# Nanobody substitutions at the surface of an EthD domain-containing protein

The target, an EthD domain-containing protein, has the sequence: MTESQPKREALLALTNPVEGKDAEFKEWYWGTHIPEILALPGFVAARRYRAADSAPDGPHRYTTIYEVEGSATEALDRLFTAGLGMSDTLDLTTLVMIPLVAEG

The starting nanobody (VHH) has the sequence: QVQLQESGGGLVQPGGSLRLSCAASGSFLGIGFRGWYRQAPGKQREQVATIYKGGTTDYADSVKGRFTISRDNAKNTVYLQMNSLKPEDTAVYYCNAFLVGLDGIYRTSWGQGTQVTVSS

Folding the sequences together gives this model.
């Protein structure tokens, strides 16, 4: 069995701020929440994106792609088990999270 | 598909108690967290209580010490015990669950809501 490098999977987090709370959401999400997630086993990096100006009507304004070492589904389970607090500036009504594996 | 069904709402006097229930049914692979939100007339929907997969709970400051979230995993049901109710607790209460469907995607699912009215 050859394990040349740790397998990388990804976790796609699709988020919106609560209406009127965009600035507070960004401050909390980038400044507090992402660092807390990156301290959990298996989360190695995060890249934050926002919807392009050319696509203003998409369902999510902000997307974060987490790089995961090992299984993304197991990492997500650890995230929910850890019970990290969430800001009331995150709109939970539209939240989507998608584990991803490398295709190739 | 997942369906969430609330029950237990009603009219109660100030200082009274109610117990809300929310049963999850349908096809899903797991639950990340479950909780309760409420929306009063003319206000935005606000988080009331959340219970995470590991059992940790969070509450809004306005309900701490009066409301308790709990669950029965065998029945896929979450509860909200509401004590010492006040007129400002009057709202439609919505159950939610952040769960993974058969497609492997975690999404929030919501119930239709149950009315709680606290008045003399």
């Amino acid at each position: 069995m050859t394990e040349s490098q740790p397998k990388r999977e990804a976790l796609l987090a699709l988020t919106n701020p609560v209406e009127g709370k965009d600035a507070e959401f960004k401050e909390w999400y980038w400044g507090t929440h992402i660092p807390e997630i990156l301290a959990l086993p298996g989360f190695v990096a995060a890249r934050r994106y926002r919807a392009a100006d050319s696509a203003p009507d998409g369902p999510h304004r902000y997307t974060t792609i987490y790089e995961v070492e090992g299984s993304a589904t197991e990492a997500l389970d650890r995230l929910f088990t850890a019970g990290l607090g969430m800001s009331d500036t995150l709109d939970l009504t539209t939240l989507v999270m998608i584990p991803l594996v490398a295709e190739g | 598909q997942v369906q969430l069904q609330e029950s237990g709402g009603g009219l109660v006097q100030p200082g009274g108690s109610l117990r809300l229930s929310c049963a999850a049914s349908g096809s899903f692979l797991g639950i990340g967290f479950r909780g309760w939100y409420r929306q009063a007339p003319g206000k935005q929907r606000e988080q009331v209580a959340t219970i995470y997969k590991g059992g940790t709970t969070d509450y809004a400051d306005s309900v701490k010490g009066r409301f308790t979230i709990s669950r029965d995993n065998a029945k896929n049901t979450v509860y909200l015990q509401m004590n010492s109710l006040k007129p400002e607790d009057t709202a439609v209460y919505y159950c939610n669950a952040f769960l993974v469907g058969l497609d492997g995607i975690y999404r929030t699912s919501w119930g239709q809501g149950t009315q709680v009215t606290v008045s003399s």

Residues are numbered sequentially along each chain, without an antibody numbering scheme. All structures and binding outcomes here are computed rather than measured.

The site is largely hydrophobic. The target presents L76, D77, F80, L92 and T93 on helices, M97 and I98 on a strand, and G83, M86 and L95 on loops. The starting binder meets this surface with F33 from CDR1, with Y52, K53 and T56 from CDR2, and with F98, I105, Y106 and T108 from CDR3, assisted by framework residues Y37 and W110. Each design is built on and compared with the current lead, the best design so far, which is initially the starting nanobody.

## 1. F98I

Were the binder to take on F98I, the predicted result would be weaker binding. In CDR3, F98 rests against target F80, L95 and M97, whereas the variant cannot be placed reliably on the target. Isoleucine is hydrophobic too, but its smaller, branched side chain may not cover the same surface.

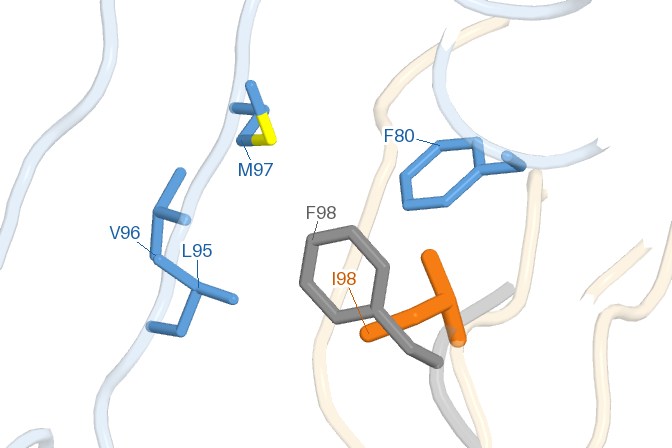
F98I is overlaid on the lead's pose, with the old side chain gray, the new one orange, and target F80, L95, V96 and M97 blue. Only one of the repeated predictions is pictured each time, with dashes for its possible hydrogen bonds; only those that persist from model to model count as bonds in the text.

## 2. G54S and Y106K

The binder is changed by G54S and Y106K, and modelled binding is impaired. G54 in CDR2 only grazes target F80 and T81. Y106 in CDR3 lies against target L76, F80 and M97, and shares a backbone hydrogen bond with that methionine. Lysine's charge may suit this nonpolar patch poorly, but the variant's pose is uncertain and neither substitution is isolated.

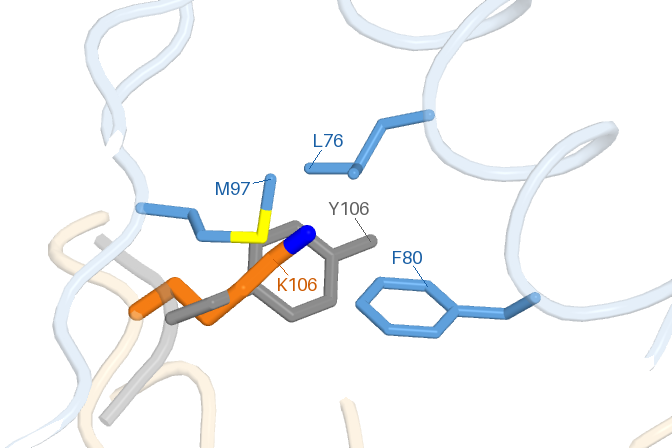
Y106K is overlaid on the lead's pose beside target L76, F80 and M97.

## 3. G32Q and F98Y

On a first assessment, G32Q with F98Y seems to hurt predicted binding. The first adds a side chain in CDR1, where glycine skims target F80. The second adds a hydroxyl to the ring contacting target F80, L95 and M97. Burying that polar group could be costly, although no dependable structure emerges to confirm it.

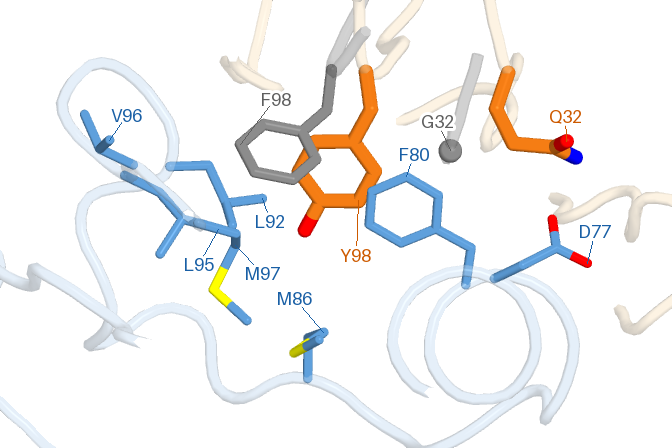
F98Y and G32Q are shown with target D77, F80, L95 and M97.

## 4. G32A

Evaluating G32A computationally suggests poorer binding to the target. Only a methyl group is added near target F80, yet the binder no longer has a well-defined placement. The glycine's marginal contact does not explain the loss.

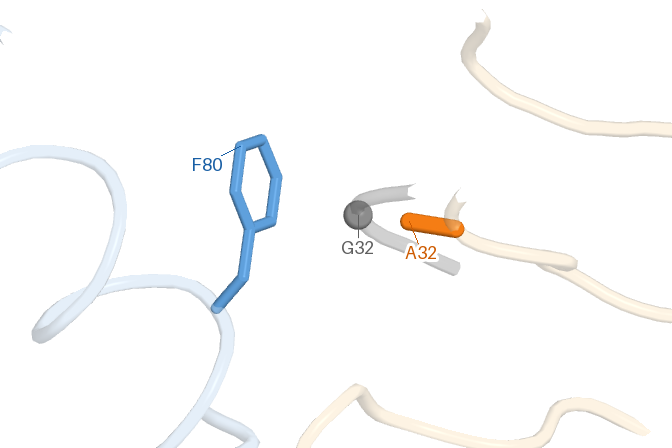
G32A is superimposed on the lead's pose next to target F80.

## 5. G104M and Y106M

The design with G104M and Y106M is predicted to bind more loosely than the current lead. In CDR3, G104 originally brushes target P99, while Y106 covers target L76, F80 and M97. The new contacts are unresolved. Flexible methionine may replace a ring poorly, or losing glycine may distort the loop.

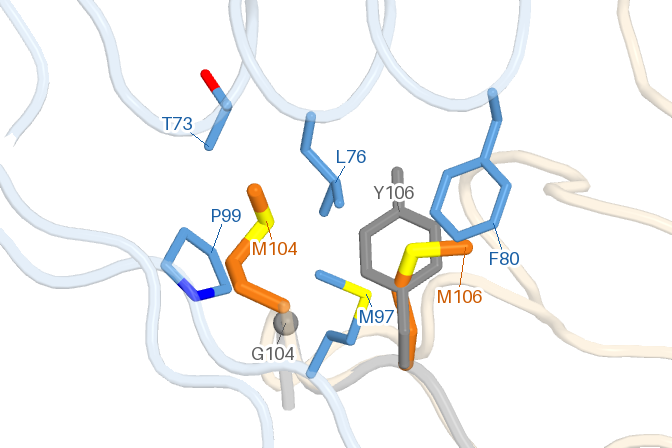
Y106M and G104M appear with target T73, L76, F80, M97 and P99.

## 6. Y52T, G54S and T108A

For Y52T, G54S and T108A together, the direction of predicted binding is downward. Binder Y52 contacts target G83 and M86 and hydrogen-bonds to the backbone of target L84, while binder G54 is peripheral. Binder T108 meets target T93 and hydrogen-bonds to the backbone of target L92. Shorter side chains at 52 and 108 plausibly forfeit these interactions, but the variant gives no trustworthy pose.

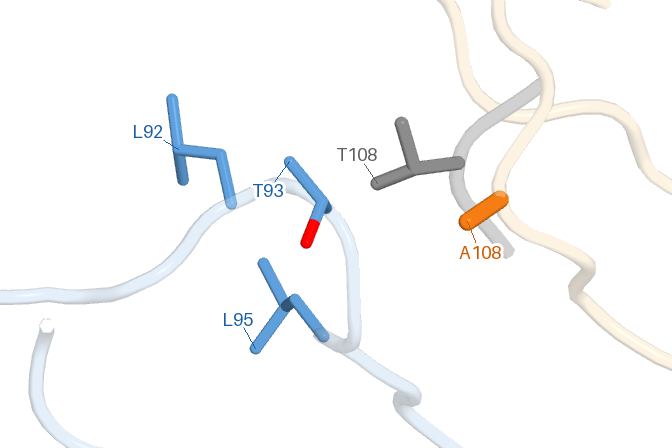
T108A is overlaid on the lead's pose near target L92, T93 and L95.

## 7. F33T and Y106R

Adopting F33T and Y106R would be expected to weaken binding. Binder F33 lies against target F80, M86, L92 and L95, and binder Y106 covers the neighbouring patch around target L76. The variant's placement is uncertain, but exchanging two rings for a small polar group and a charge probably sacrifices hydrophobic packing.

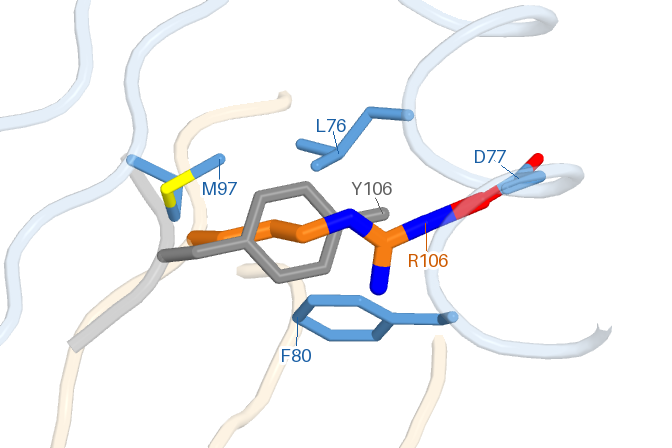
Y106R is shown with target L76, D77, F80 and M97.

## 8. K53I, D58G and I105L

The binder receives K53I, D58G and I105L, and what follows is a decline in modelled binding. In the lead, K53 contacts target F80 and forms a salt bridge with target D77. Binder D58 grazes target G85, and binder I105 meets target I98. Isoleucine cannot keep the salt bridge, a plausible cost, though three simultaneous changes and an unreliable pose leave the cause open.

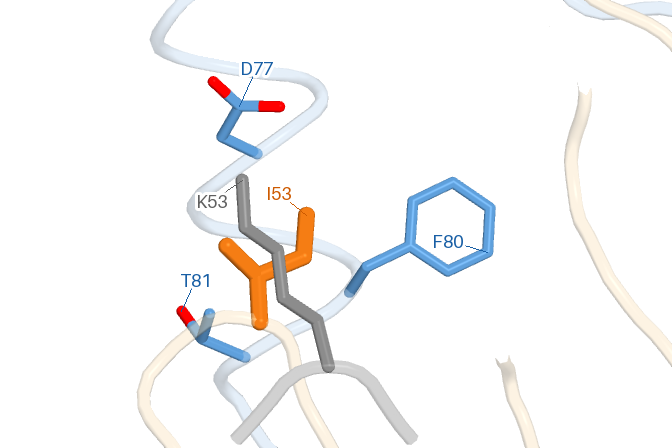
K53I appears beside target D77, F80 and T81.

## 9. G32D

G32D appears, on calculation, to hurt binding. A carboxylate now occupies the position where glycine lightly touched target F80, and no convincing complex results. Since neutral alanine also fares worse, charge alone is unlikely to be the reason.

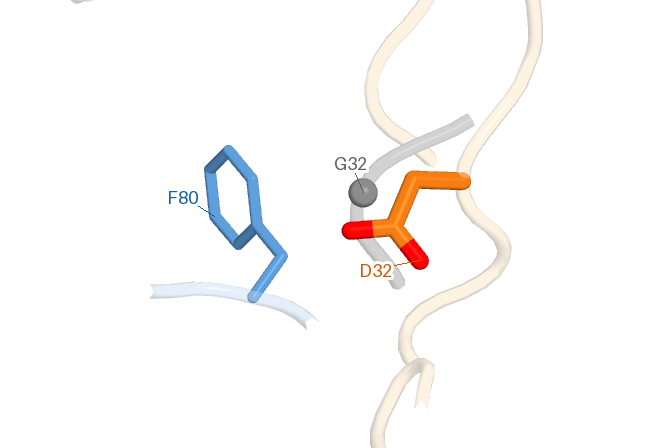
G32D is superimposed on the lead's pose beside target F80.

## 10. K53R, F98M and G104I

Modelling K53R, F98M and G104I suggests poorer binding. Arginine retains the charge that pairs with target D77, but methionine removes the ring facing target F80, L95 and M97, and isoleucine adds bulk near target P99. With the new geometry undetermined, any of the three could be responsible.

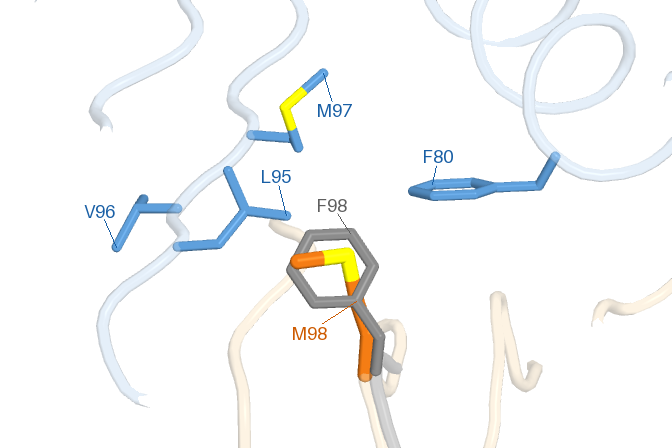
F98M is shown with target F80, L95, V96 and M97.

## 11. G32Q

With G32Q alone, predicted binding is probably looser than that of the current lead. Glycine's faint contact with target F80 gives way to no reliable arrangement, so the contacts offer no explanation. The result does mean that design 3 cannot be blamed specifically on F98Y. The starting nanobody remains the lead.

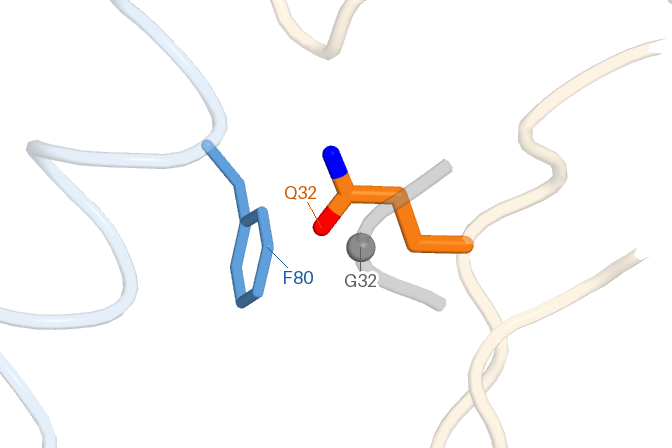
G32Q is overlaid on the lead's pose near target F80.

## 12. V100L and T108S

For V100L with T108S, predicted binding moves sharply upward. Neither valine nor leucine at CDR3 position 100 makes lasting contact with the target. Binder S108 keeps the hydrogen bond to the backbone of target L92 but loses threonine's packing against target T93. These contacts do not explain so large a gain, which may reflect a better-seated CDR3. Both substitutions are carried forward.

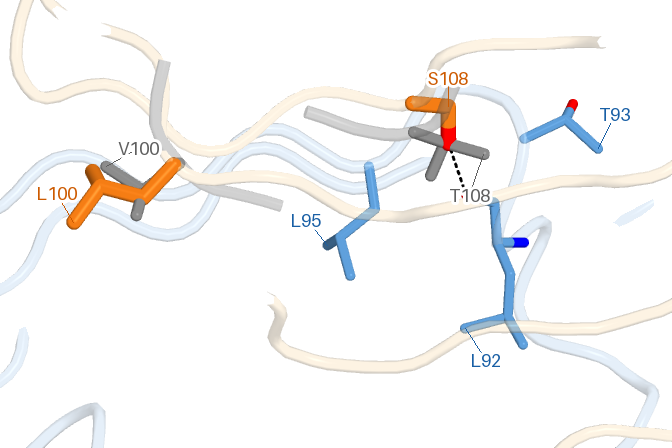
T108S and V100L appear with target L92, T93 and L95.

## 13. T50L

Were the lead to take on T50L, the expected result would be improved binding. Threonine at this CDR2 position scarcely reaches target L92, whereas leucine settles against it. The longer, nonpolar side chain probably fills a gap beside the target leucine. This design becomes the current lead.

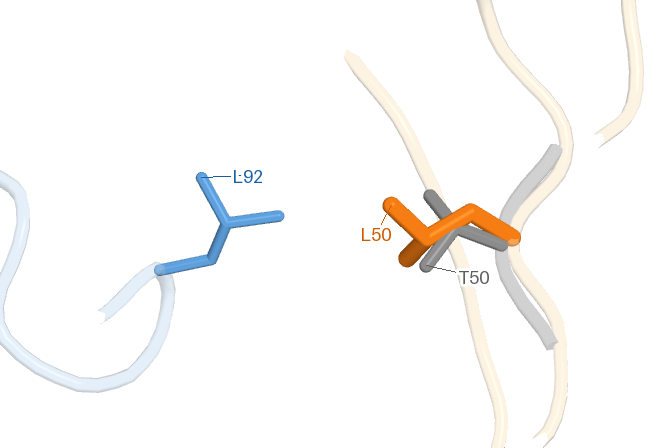
T50L is shown beside target L92.

## 14. G32P

The binder is changed by G32P, and modelled binding is enhanced. Proline presses against target F80, which glycine only grazed. Nearby, binder Y52 shifts from target G83 to F80, binder Y106 trades target F80 for P99, and binder K53 loses its contact with target F80.

Proline may help by adding nonpolar surface and stiffening CDR1. Alanine, aspartate and glutamine were tested in the starting background, so the contrast with them need not reflect the side chain alone. G32P is retained.

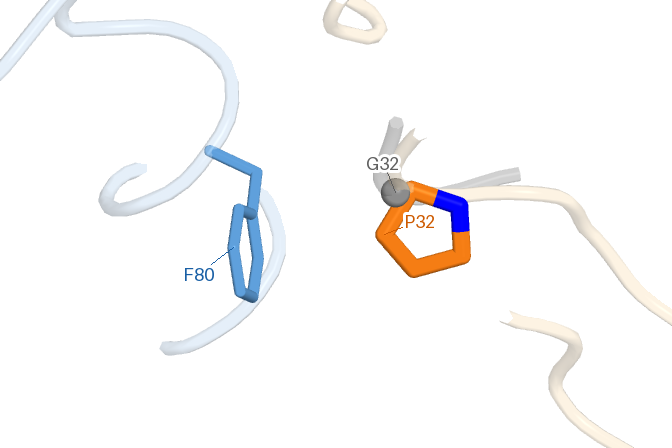
G32P is shown beside target F80.

## 15. L50T, G101D and S108T

Together, L50T, G101D and S108T seem to hurt predicted binding severely. Binder L50 touches target L92 only lightly in this lead, and T50 has no persistent contact. Binder position 101 has none with either residue. Binder T108 hydrogen-bonds to the backbone of target L92, which S108 by now merely brushes. Elsewhere, target F80 regains binder Y106 but loses Y52, and binder K53 stops packing against target D77.

The two reversions undo parts of earlier gains, which fits the loss, although the new aspartate may also disturb CDR3. A recovered hydrogen bond evidently does not guarantee a better design, and the lead stands.

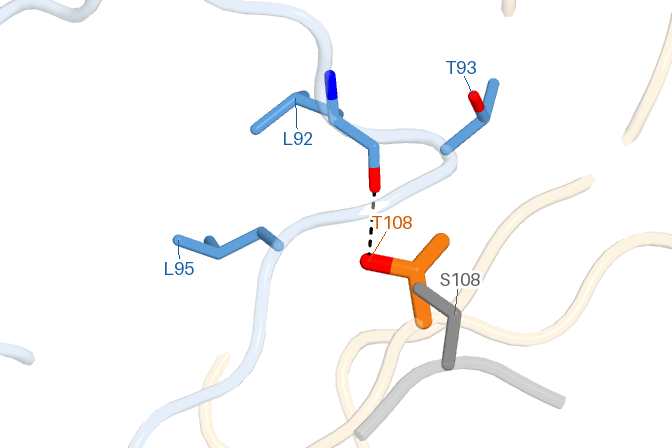
S108T appears with target L92, T93 and L95.

## 16. P32Q, R34M and Y52F

Computation on P32Q, R34M and Y52F suggests better binding to the target. Binder Q32 keeps the contact with target F80, reaches target L76 and hydrogen-bonds to target D77. Binder F52 meets target F80 and M86 as tyrosine did, so the hydroxyl appears dispensable here. CDR1 position 34 has no stable target contact before or after, and binder F33 loses its contact with target L95.

Glutamine seems well suited to this helix, offering methylene groups to its nonpolar residues and an amide to its aspartate. Yet glutamine here was unfavourable in design 11, so any benefit presumably depends on the accompanying or earlier substitutions. All three enter the current lead.

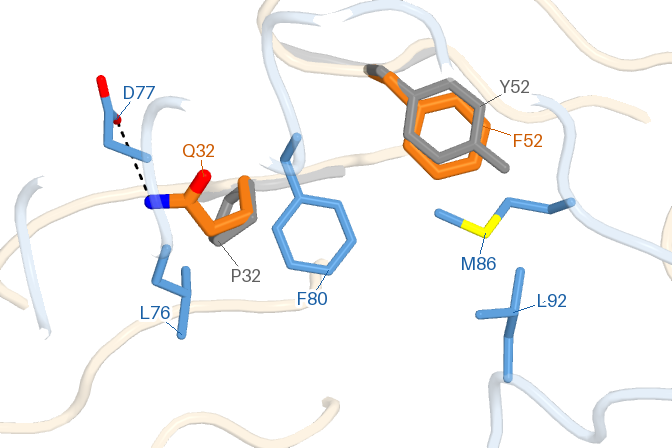
Y52F and P32Q are shown with target L76, D77, F80, M86 and L92.

## 17. T56A and F98L

The design with T56A and F98L is expected to bind far more loosely than the current lead. Binder position 56 skims target G83 with either residue. Binder L98 still meets target F80 and L95 but no longer reaches M97. New contacts from binder L50, K53 and N96, to target L92, T81 and T93 respectively, do not compensate. Loss of the ring is the likelier cause, given design 1, although it is not isolated here. Neither substitution is kept.

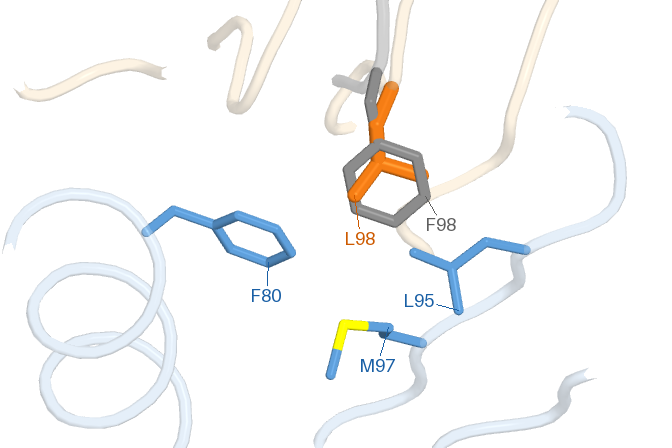
F98L appears beside target F80, L95 and M97.

## 18. G54D and Y106V

With G54D and Y106V, predicted binding turns steeply downward. Binder D54 lacks glycine's slight contact with target F80 and T81. Binder V106 keeps target L76 and M97, including the backbone hydrogen bond, but exchanges target P99 for F80. Binder Q32, F52 and F98 also lose their contacts with target L76, F80 and M97, respectively. The tyrosine may help to seat the whole interface, though the added charge at 54 could contribute to the loss. The lead is unchanged.

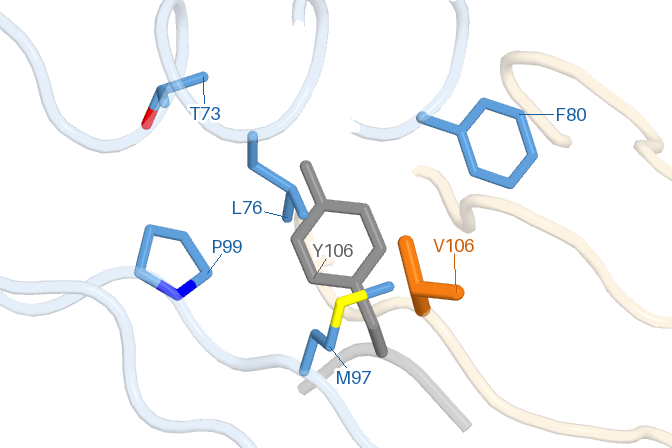
Y106V is shown with target T73, L76, F80, M97 and P99.

## The resulting nanobody and the target's preferences

Design 16 is the best overall, with the sequence: QVQLQESGGGLVQPGGSLRLSCAASGSFLGIQFMGWYRQAPGKQREQVALIFKGGTTDYADSVKGRFTISRDNAKNTVYLQMNSLKPEDTAVYYCNAFLLGLDGIYRSSWGQGTQVTVSS

It differs from the start by G32Q, R34M, T50L, Y52F, V100L and T108S. Its predicted binding is far better, and its interface is modelled with confidence.

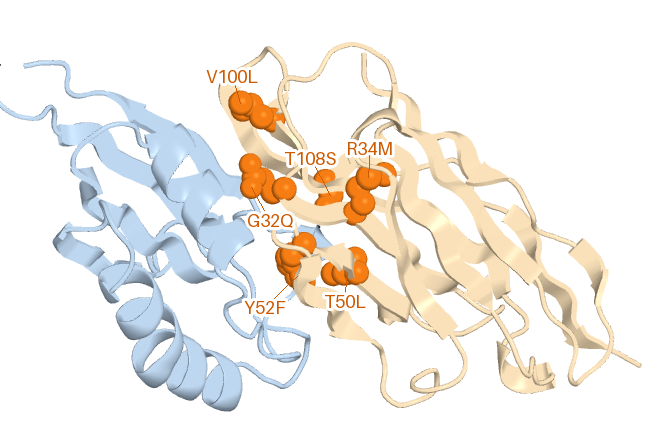
The final complex shows the target in pale blue and the binder in pale orange, with side chains that differ from the start as orange spheres.

The predictions favour an aromatic core around target F80 and the strand bearing M97. Binder F33, F52 and F98 converge on target F80, while binder Y106 spans target L76, M97 and P99 and pairs with the strand backbone. Around this core, binder I105 meets target I98, and binder Y37 and W110 meet target T93. Polar groups answer the target's acidic residues: binder Q32 and K53 engage target D77, and framework Q44 hydrogen-bonds to target E19.

In the binder, the predictions also favour nonpolar leucine at 50, and the small serine at 108 in combination with leucine at 100. Position 32 depends on context, with glutamine unfavourable alone but accommodated alongside M34, F52 and the earlier gains. They disfavour replacing F98 with an aliphatic residue. Designs that remove the ring at 33, 52 or 106, or replace K53, G54 or G104, also fare worse, so these changes are best avoided, with the caution that each was tested only in combination.